Q: The target is a phasin domain-containing protein from Desulfosarcina ovata.

Target sequence: MEYSQMTKRVLDFQKMSFDNWYNAVTSLQNQAVSMMDTVLDQSRWLPDDGRKAIQRWIHLCEQEGGRFKTYVDDGFTGIEKYISESKTTAPTKTKTTE

Starting binder sequence: SPAAAAVAIFKILQEIIPLIAKLRRRGGDDDDDTERIKRRAESLLDQPKSIFDDALDDDDDPEITETFKEMIKILEDALRRL

Here is the predicted structure of the unmutated complex.
């Protein structure tokens, strides 16, 4: 049982845990947004500027959540690459002679 | 988590908007129920501000902050006008 294999297994578990958490939060967000659409359709007192501001903020929050997911995914990929490269000695390119 | 904070804010807004509609239908009645609804709406308006300040860093994305402030101002103005 090697520590490097245990490190990769822990990393894989943390990535899977993050993915599960993100999917759960995104599902709750989609439900809340769907309910907001219903509330906005039923709230005729709300001026158009207010409706547009709420809808724009929803869009911006969804965009930010996607950027956060990408940032974390890139972080896991970087750690995996670092671990893989730490096991490999970089060869020295040499030969330039006739 | 910024995503969880956004969901919490959305859910609070979904409570505030119908309460303001209810106050508008009551037309400024001066009874205990109307005052309770008004106090509820005023209290709820403070919660999104606190959640936003605690969980969402606005220095990297000023558009989120500006749009949030516009959203809250519109709801506050509606409540003040009854």
């Amino acid at each position: 049982m090697e520590y490097s294999q245990m490190t990769k297994r822990v990393l894989d578990f943390q990535k899977m845990s993050f993915d599960n958490w993100y999917n759960a939060v995104t599902s709750l967000q989609n439900q809340a947004v769907s309910m907001m659409d219903t509330v906005l359709d039923q709230s005729r007192w709300l001026p158009d500027d207010g409706r547009k501001a709420i809808q724009r903020w929803i869009h911006l929050c969804e965009q930010e959540g996607g950027r956060f997911k990408t940032y974390v995914d890139d972080g896991f990929t970087g750690i995996e690459k670092y671990i893989s490269e730490s096991k490999t000695t970089a060869p020295t390119k040499t030969k330039t002679t006739e | 988590s910024p995503a969880a904070a956004a969901v919490a804010i959305f859910k609070i807004l979904q409570e505030i908007i119908p309460l303001i509609a209810k106050l508008r239908r009551r037309g400024g009645d001066d009874d205990d129920d109307t005052e309770r609804i008004k106090r509820r709406a005023e209290s709820l308006l403070d919660q999104p501000k606190s959640i936003f300040d605690d969980a969402l860093d606005d220095d990297d994305d000023p558009e989120i902050t500006e749009t949030f402030k516009e959203m809250i101002k519109i709801l506050e103005d509606a409540l003040r006008r009854l």

A: Every structure here, and every judgement that binding rises, falls or holds, is computed rather than measured.

Q: Binder Glu63, in helix 3, forms a salt bridge with target Arg56 and rests against Leu60. Does p.Glu63Trp do anything to predicted binding at all?

A: Yes, it weakens it greatly, and no reliable bound arrangement emerges. Tryptophan cannot supply the charge that pairs with Arg56, and its bulk may fit poorly there.

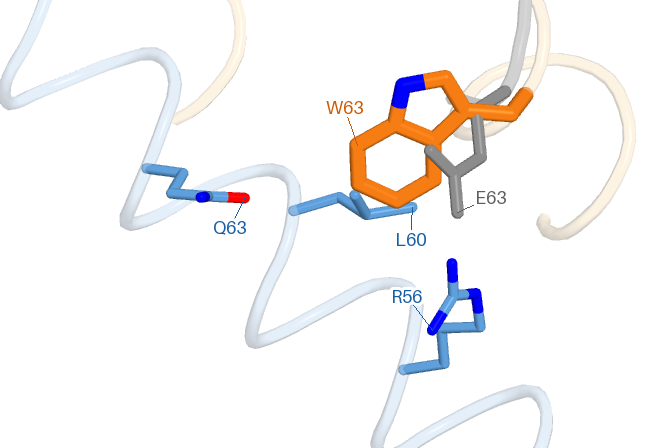
Close-up of p.Glu63Trp overlaid on the parent's pose near target Arg56 and Leu60, with the old side chain gray, the new one orange and target residues blue. In every panel, a dashed line is a polar contact in that particular model; the text counts only contacts that most of the models share.

Q: Binder Phe68, also in helix 3, lies against target Trp57. What does p.Phe68Met do to the modelled strength of the complex?

A: Weakens it sharply, leaving the binder's placement uncertain. Methionine is hydrophobic too, but a flexible chain may be a poor substitute for a rigid ring beside Trp57.

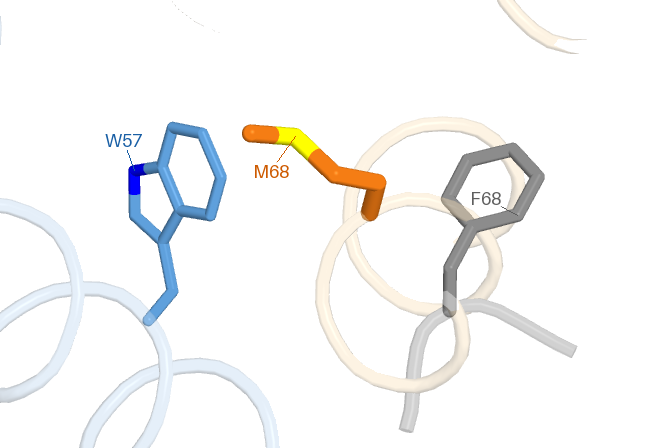
The p.Phe68Met site beside target Trp57.

Q: Binder Arg24, in helix 1, contacts target Trp45. What verdict would you give p.Arg24Val?

A: Very unfavourable; predicted binding drops, with no dependable pose. Arginine's long, charged side chain can lie along an aromatic ring, whereas valine probably lacks the reach.

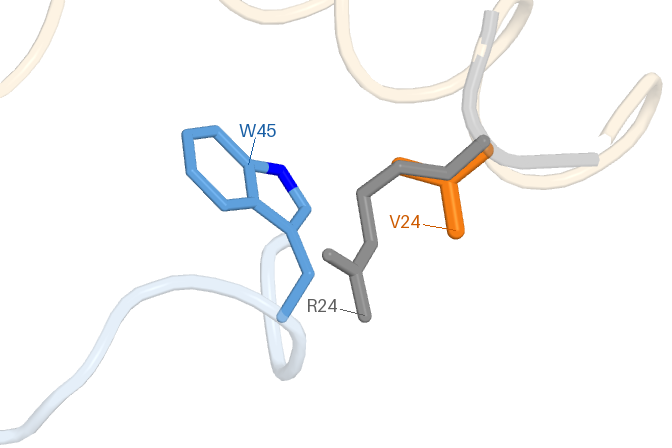
The p.Arg24Val variant overlaid on the parent's pose, with target Trp45.

Q: Binder Ala78 meets the same Trp45 from helix 3. Is the p.Ala78Trp variant predicted to hold onto the target as well as before?

A: No, far less well, and its position is unresolved. A space that suits a methyl group may simply have no room for a double ring.

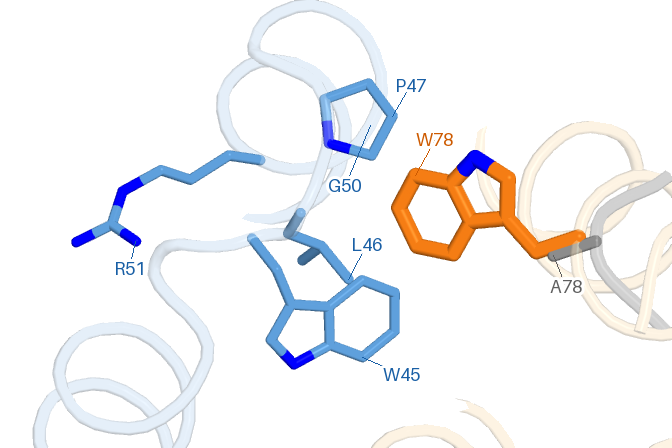
The p.Ala78Trp site among target Trp45, Leu46 and Pro47.

Q: Binder Ile20, in helix 1, also touches target Trp45. Does p.Ile20Met compromise predicted binding relative to the parent sequence?

A: Yes, severely. Met20 still reaches Trp45 and binder Ala21 joins it, but binder Ile17 and Ala78 lose touch with that ring. Replacing the branched side chain seems to disturb the fit around it.

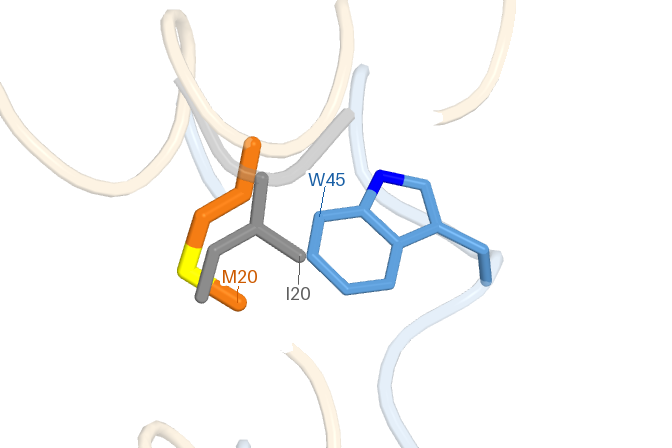
The p.Ile20Met site beside target Trp45.

Q: In helix 3, binder Ile64 contacts target Trp57, Leu60 and Glu64, with a backbone hydrogen bond to Trp57. Binder Phe68 also meets Trp57, and Leu75 only grazes target Trp45 and Leu46. Is predicted binding better after p.Ile64Val + p.Phe68Trp + p.Leu75Phe, or not?

A: Not. It's much worse, with no trustworthy complex. Two larger rings and a shortened side chain could upset how helix 3 sits, but no single mutation can be blamed.

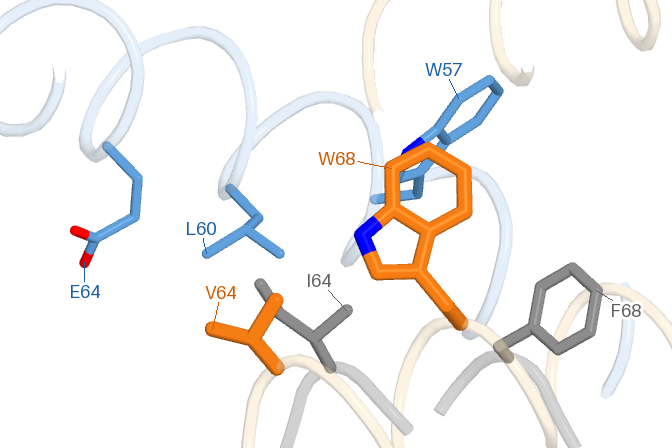
The p.Ile64Val + p.Phe68Trp sites near target Trp57, Leu60 and Glu64.

Q: Binder Phe52, in helix 2, leans on target Trp57. Does p.Phe52His affect computed binding at all?

A: Yes, it weakens it greatly, and the docking becomes uncertain. Histidine is smaller and more polar, which may suit neither Trp57 nor the binder's own core.

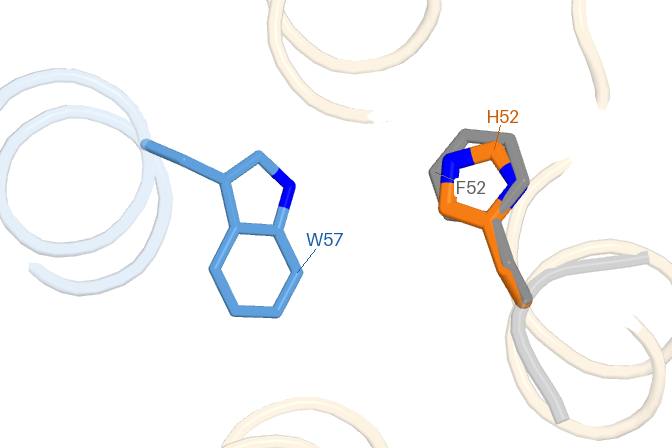
The p.Phe52His site beside target Trp57.

Q: In helix 1, binder Ala3 just brushes target Val25. Binder Gln14 hydrogen-bonds to the backbone of target Ala32 and contacts Met35, Met36 and Val39, while binder Ile17 touches target Val39 and Trp45. What does p.Ala3Trp + p.Gln14Ile + p.Ile17Leu do to the complex's predicted strength?

A: Strengthens it, and this becomes the parent sequence. Trp3 spreads across target Trp21, Tyr22, Val25, Thr26, Gln29, Glu64 and Gly65, hydrogen-bonding to Gln29 and the Cys61 backbone. Ile14 gives up the hydrogen bond and sits against Ala32, Met35 and Met36, while Leu17 adds Met36 and Ile54. Elsewhere, binder Ala6 gains a backbone hydrogen bond to target Trp57, and binder Phe52 leaves that ring. Burying more hydrophobic surface probably helps, though this round cannot divide the credit.

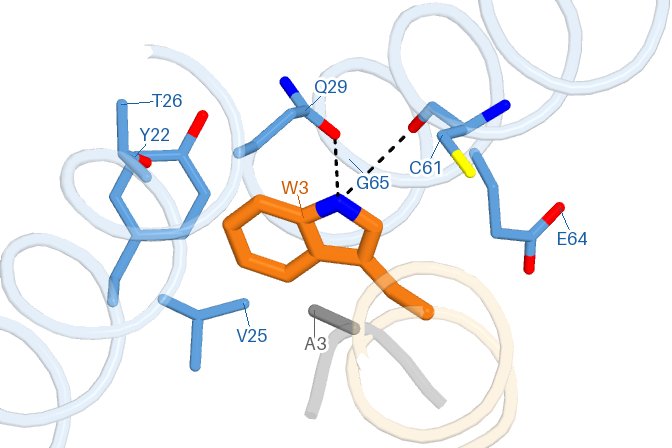
The p.Ala3Trp site among target Tyr22, Val25, Gln29 and Cys61.

Q: Binder Ala21, in helix 1, has only glancing contact with target Gln42 and Trp45. What is the verdict on p.Ala21Asp?

A: Neutral; predicted binding is about flat, so the parent sequence stays. Asp21 settles against Trp45, and binder Asp59 comes near the like-charged target Glu64. Position 21 may be exposed enough to tolerate a charge without profiting from it.

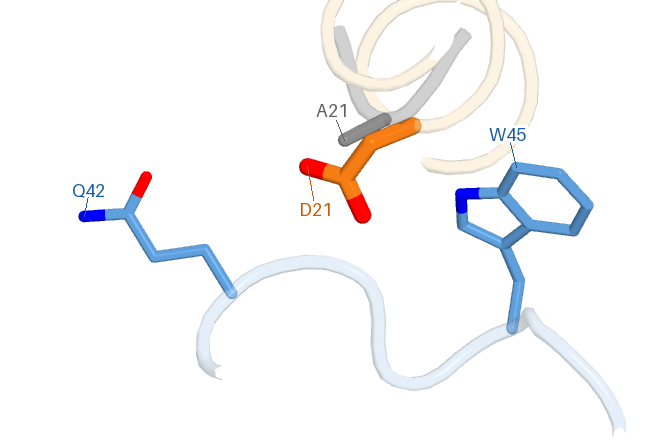
The p.Ala21Asp site near target Gln42 and Trp45.

Q: Binder Thr67, in helix 3, nestles among target Ala53, Arg56, Trp57 and Leu60. Is the p.Thr67Phe variant expected to hold on as well as before?

A: No, much less well, and no convincing pose is found. Threonine is already closely surrounded, so a phenyl ring probably crowds the two helices apart.

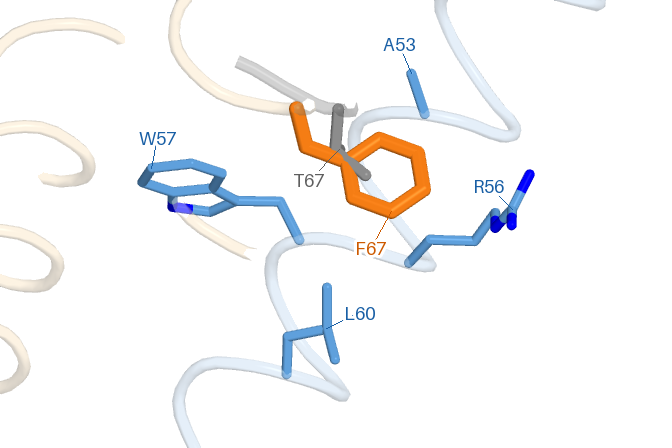
The p.Thr67Phe site among target Ala53, Arg56, Trp57 and Leu60.

Q: Binder Ala4, early in helix 1, skims target Trp21 and Val25. Does p.Ala4Leu compromise modelled binding relative to the parent sequence?

A: No, it's an improvement, and it is carried forward. Leu4 now rests on Trp21, plausibly covering hydrophobic surface that alanine could hardly reach. Binder Trp3 gains target Phe68 and loses its packing with Thr26 and Gln29, though it keeps the hydrogen bond to Gln29.

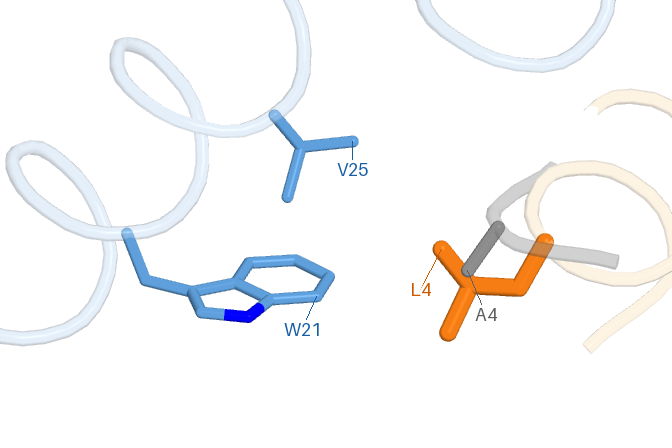
The p.Ala4Leu site beside target Trp21 and Val25.

Q: Binder Trp3 now contacts target Trp21, Tyr22, Val25, Glu64, Gly65 and Phe68, and hydrogen-bonds to Gln29 and the Cys61 backbone. Is predicted binding better after p.Trp3Val, or not?

A: Not. It's worse. Val3 reaches only Val25 and Gln29 and makes neither hydrogen bond, while binder Ala6 loses its hold on target Trp57. This suggests that the large ring contributes in its own right.

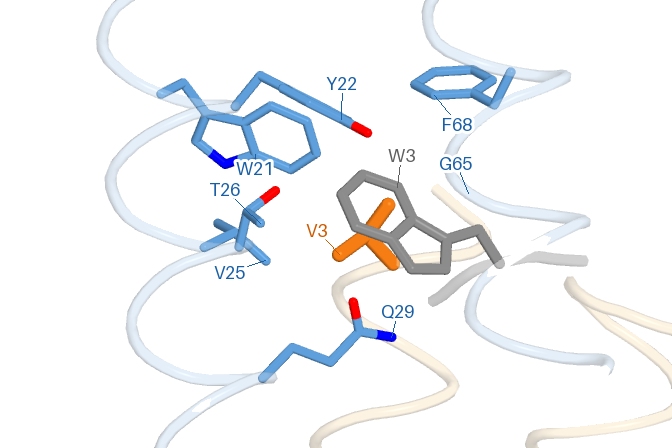
The p.Trp3Val site among target Trp21, Tyr22, Val25 and Gln29.

Q: Binder Leu4 touches target Trp21. Binder Ala6 sits against target Trp57 with a backbone hydrogen bond, and binder Leu56, in helix 2, meets that ring too. Does p.Leu4Phe + p.Ala6His + p.Leu56Val change predicted binding at all?

A: Yes, it weakens it greatly. Neither Phe4 nor Val56 keeps a consistent contact with the target. His6 touches Trp57 and Cys61 without the hydrogen bond, and binder Trp3 loses its bond to Cys61. Added bulk may displace the start of helix 1, but the three effects cannot be separated.

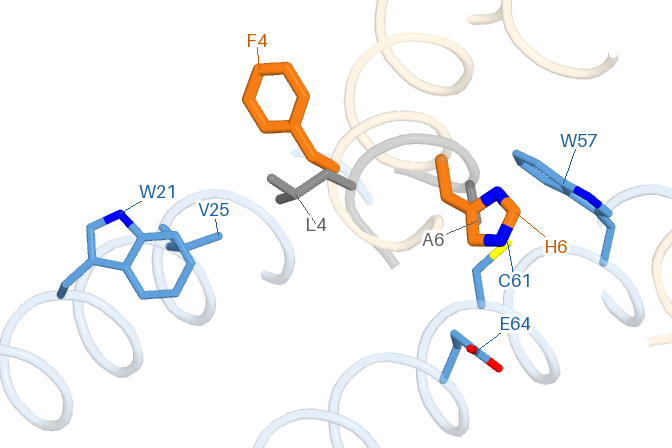
The p.Leu4Phe + p.Ala6His sites near target Trp21, Val25, Trp57 and Cys61.

Q: Binder Ile14 contacts target Ala32, Met35 and Met36, and binder Arg24 lies along target Trp45. Binder Ile74, in helix 3, meets target Pro47, Asp49 and Gly50. What does p.Ile14Val + p.Arg24Asn + p.Ile74Gln do to the computed strength of the complex?

A: Weakens it sharply. Val14 loses Met36 and Gln74 loses Pro47, although Asn24 still touches Trp45. The hydrogen bonds from binder Trp3 to Cys61 and binder Ala6 to Trp57 also disappear. Shorter or more polar side chains probably cover these patches less well, with each one's share unknown.

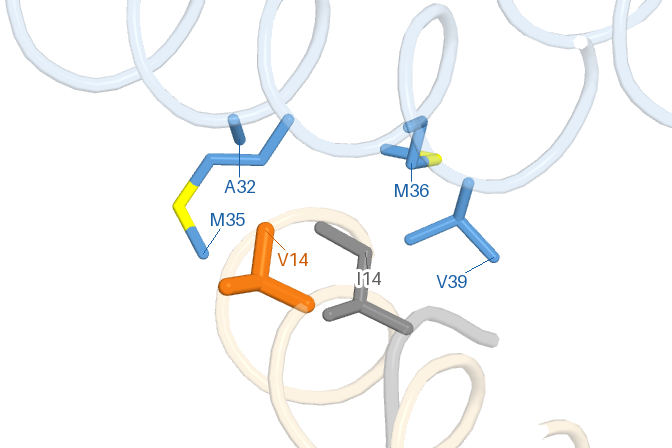
The p.Ile14Val site near target Ala32, Met35 and Met36.

Q: Binder Ile64 lies against target Trp57, Leu60 and Glu64. How would you judge p.Ile64Phe?

A: Neutral; modelled binding is roughly level, and the parent sequence keeps isoleucine. Phe64 retains Trp57 and Leu60 but not Glu64, and binder Thr67 slips off Leu60. There appears to be room for a ring here, but little to gain.

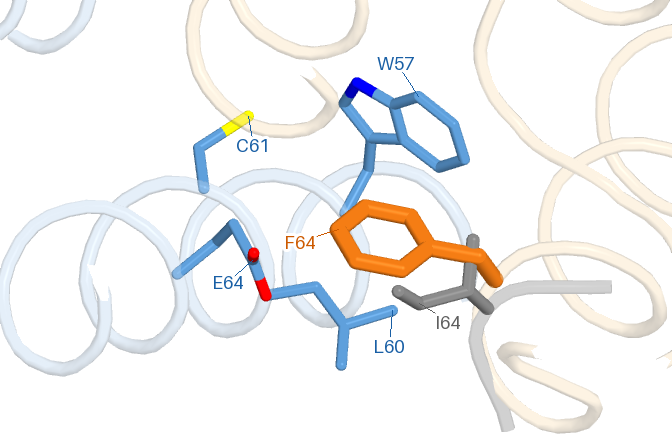
The p.Ile64Phe site near target Trp57, Leu60 and Glu64.

Q: Binder Leu75, in helix 3, makes only fleeting contact with target Trp45. Is the p.Leu75Ser variant predicted to hold on as well as before?

A: No, far less well, with no reliable placement. The interface contacts don't explain this. Leucine may instead support the binder's own helical bundle, which small, polar serine would do poorly.

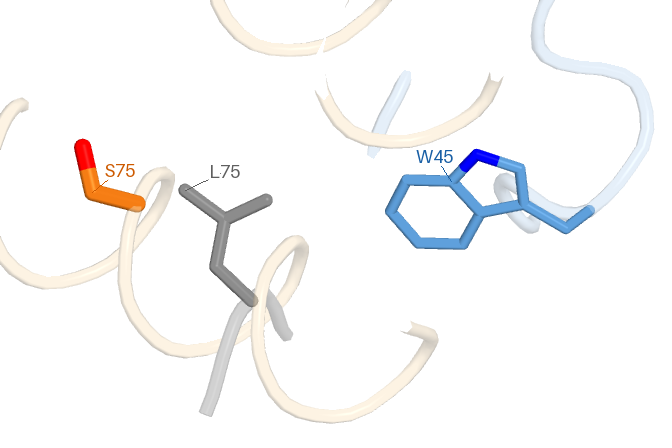
The p.Leu75Ser variant overlaid on the parent's pose, with target Trp45.

Q: Binder Phe10, in helix 1, sits among target Ala32, Val33, Met36, Trp57 and Ile58. Does p.Phe10Leu compromise predicted binding relative to the parent sequence?

A: No, it's an improvement, and it is kept. Leu10 trades Val33 for Cys61 and retains the rest, while binder Ala6 gains target Cys61 and binder Val7 gains Gln29. A smaller hydrophobic side chain may let helix 1 seat more snugly.

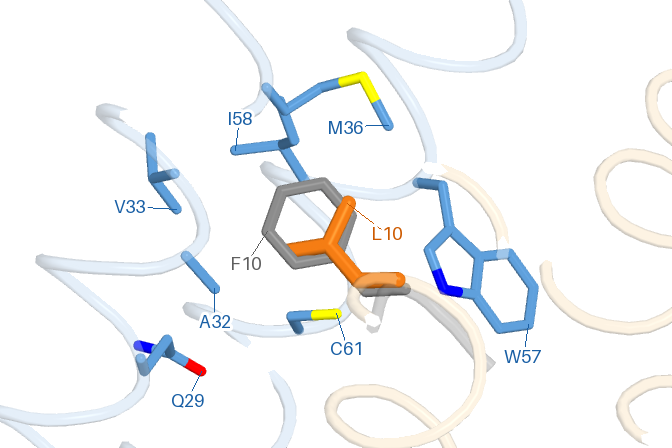
The p.Phe10Leu site among target Ala32, Val33, Met36, Trp57, Ile58 and Cys61.

Q: Which design comes out best overall?

A: The one carrying p.Ala3Trp + p.Ala4Leu + p.Phe10Leu + p.Gln14Ile + p.Ile17Leu, all in helix 1. It is predicted to bind far better than the starting design, with a confidently modelled interface.

Final binder sequence: SPWLAAVAILKILIEILPLIAKLRRRGGDDDDDTERIKRRAESLLDQPKSIFDDALDDDDDPEITETFKEMIKILEDALRRL

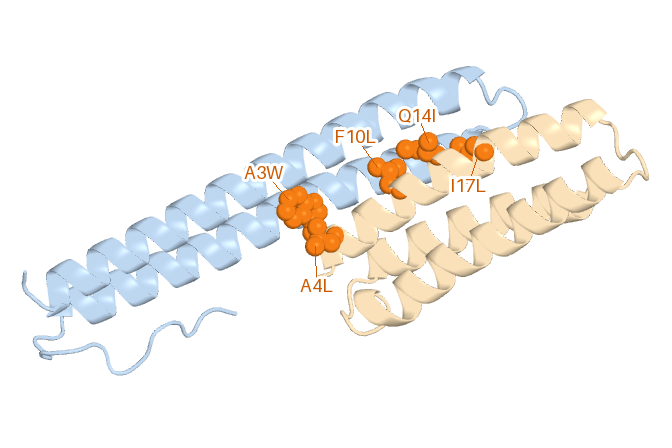
The whole final complex, with the target pale blue, the binder pale orange and side chains that differ from the start as orange spheres.

Q: What does this target want from a binder?

A: The predictions favor a largely hydrophobic face spanning the target's Trp21, Trp57 and Trp45. On binder helix 1, they favor tryptophan at 3, where it both fills space and hydrogen-bonds, and leucine at 4 against target Trp21. Leucine beats phenylalanine at 10, and aliphatic side chains at 14 and 17 suit the patch around target Met36, though those two were only introduced as part of a group.

Around target Trp57, the predictions favor keeping binder Phe52 and Phe68, compact Thr67, and isoleucine or phenylalanine at 64. Around target Trp45, they favor branched Ile20, long Arg24 and small Ala78. Binder Glu63 and Leu75 are also worth retaining, although in the final model it is binder Glu70 that pairs with target Arg56.

They argue against large rings at binder positions 63, 67 and 78, shrinking 3 or 24, methionine at 20 or 68, and polar replacements at 52 or 75.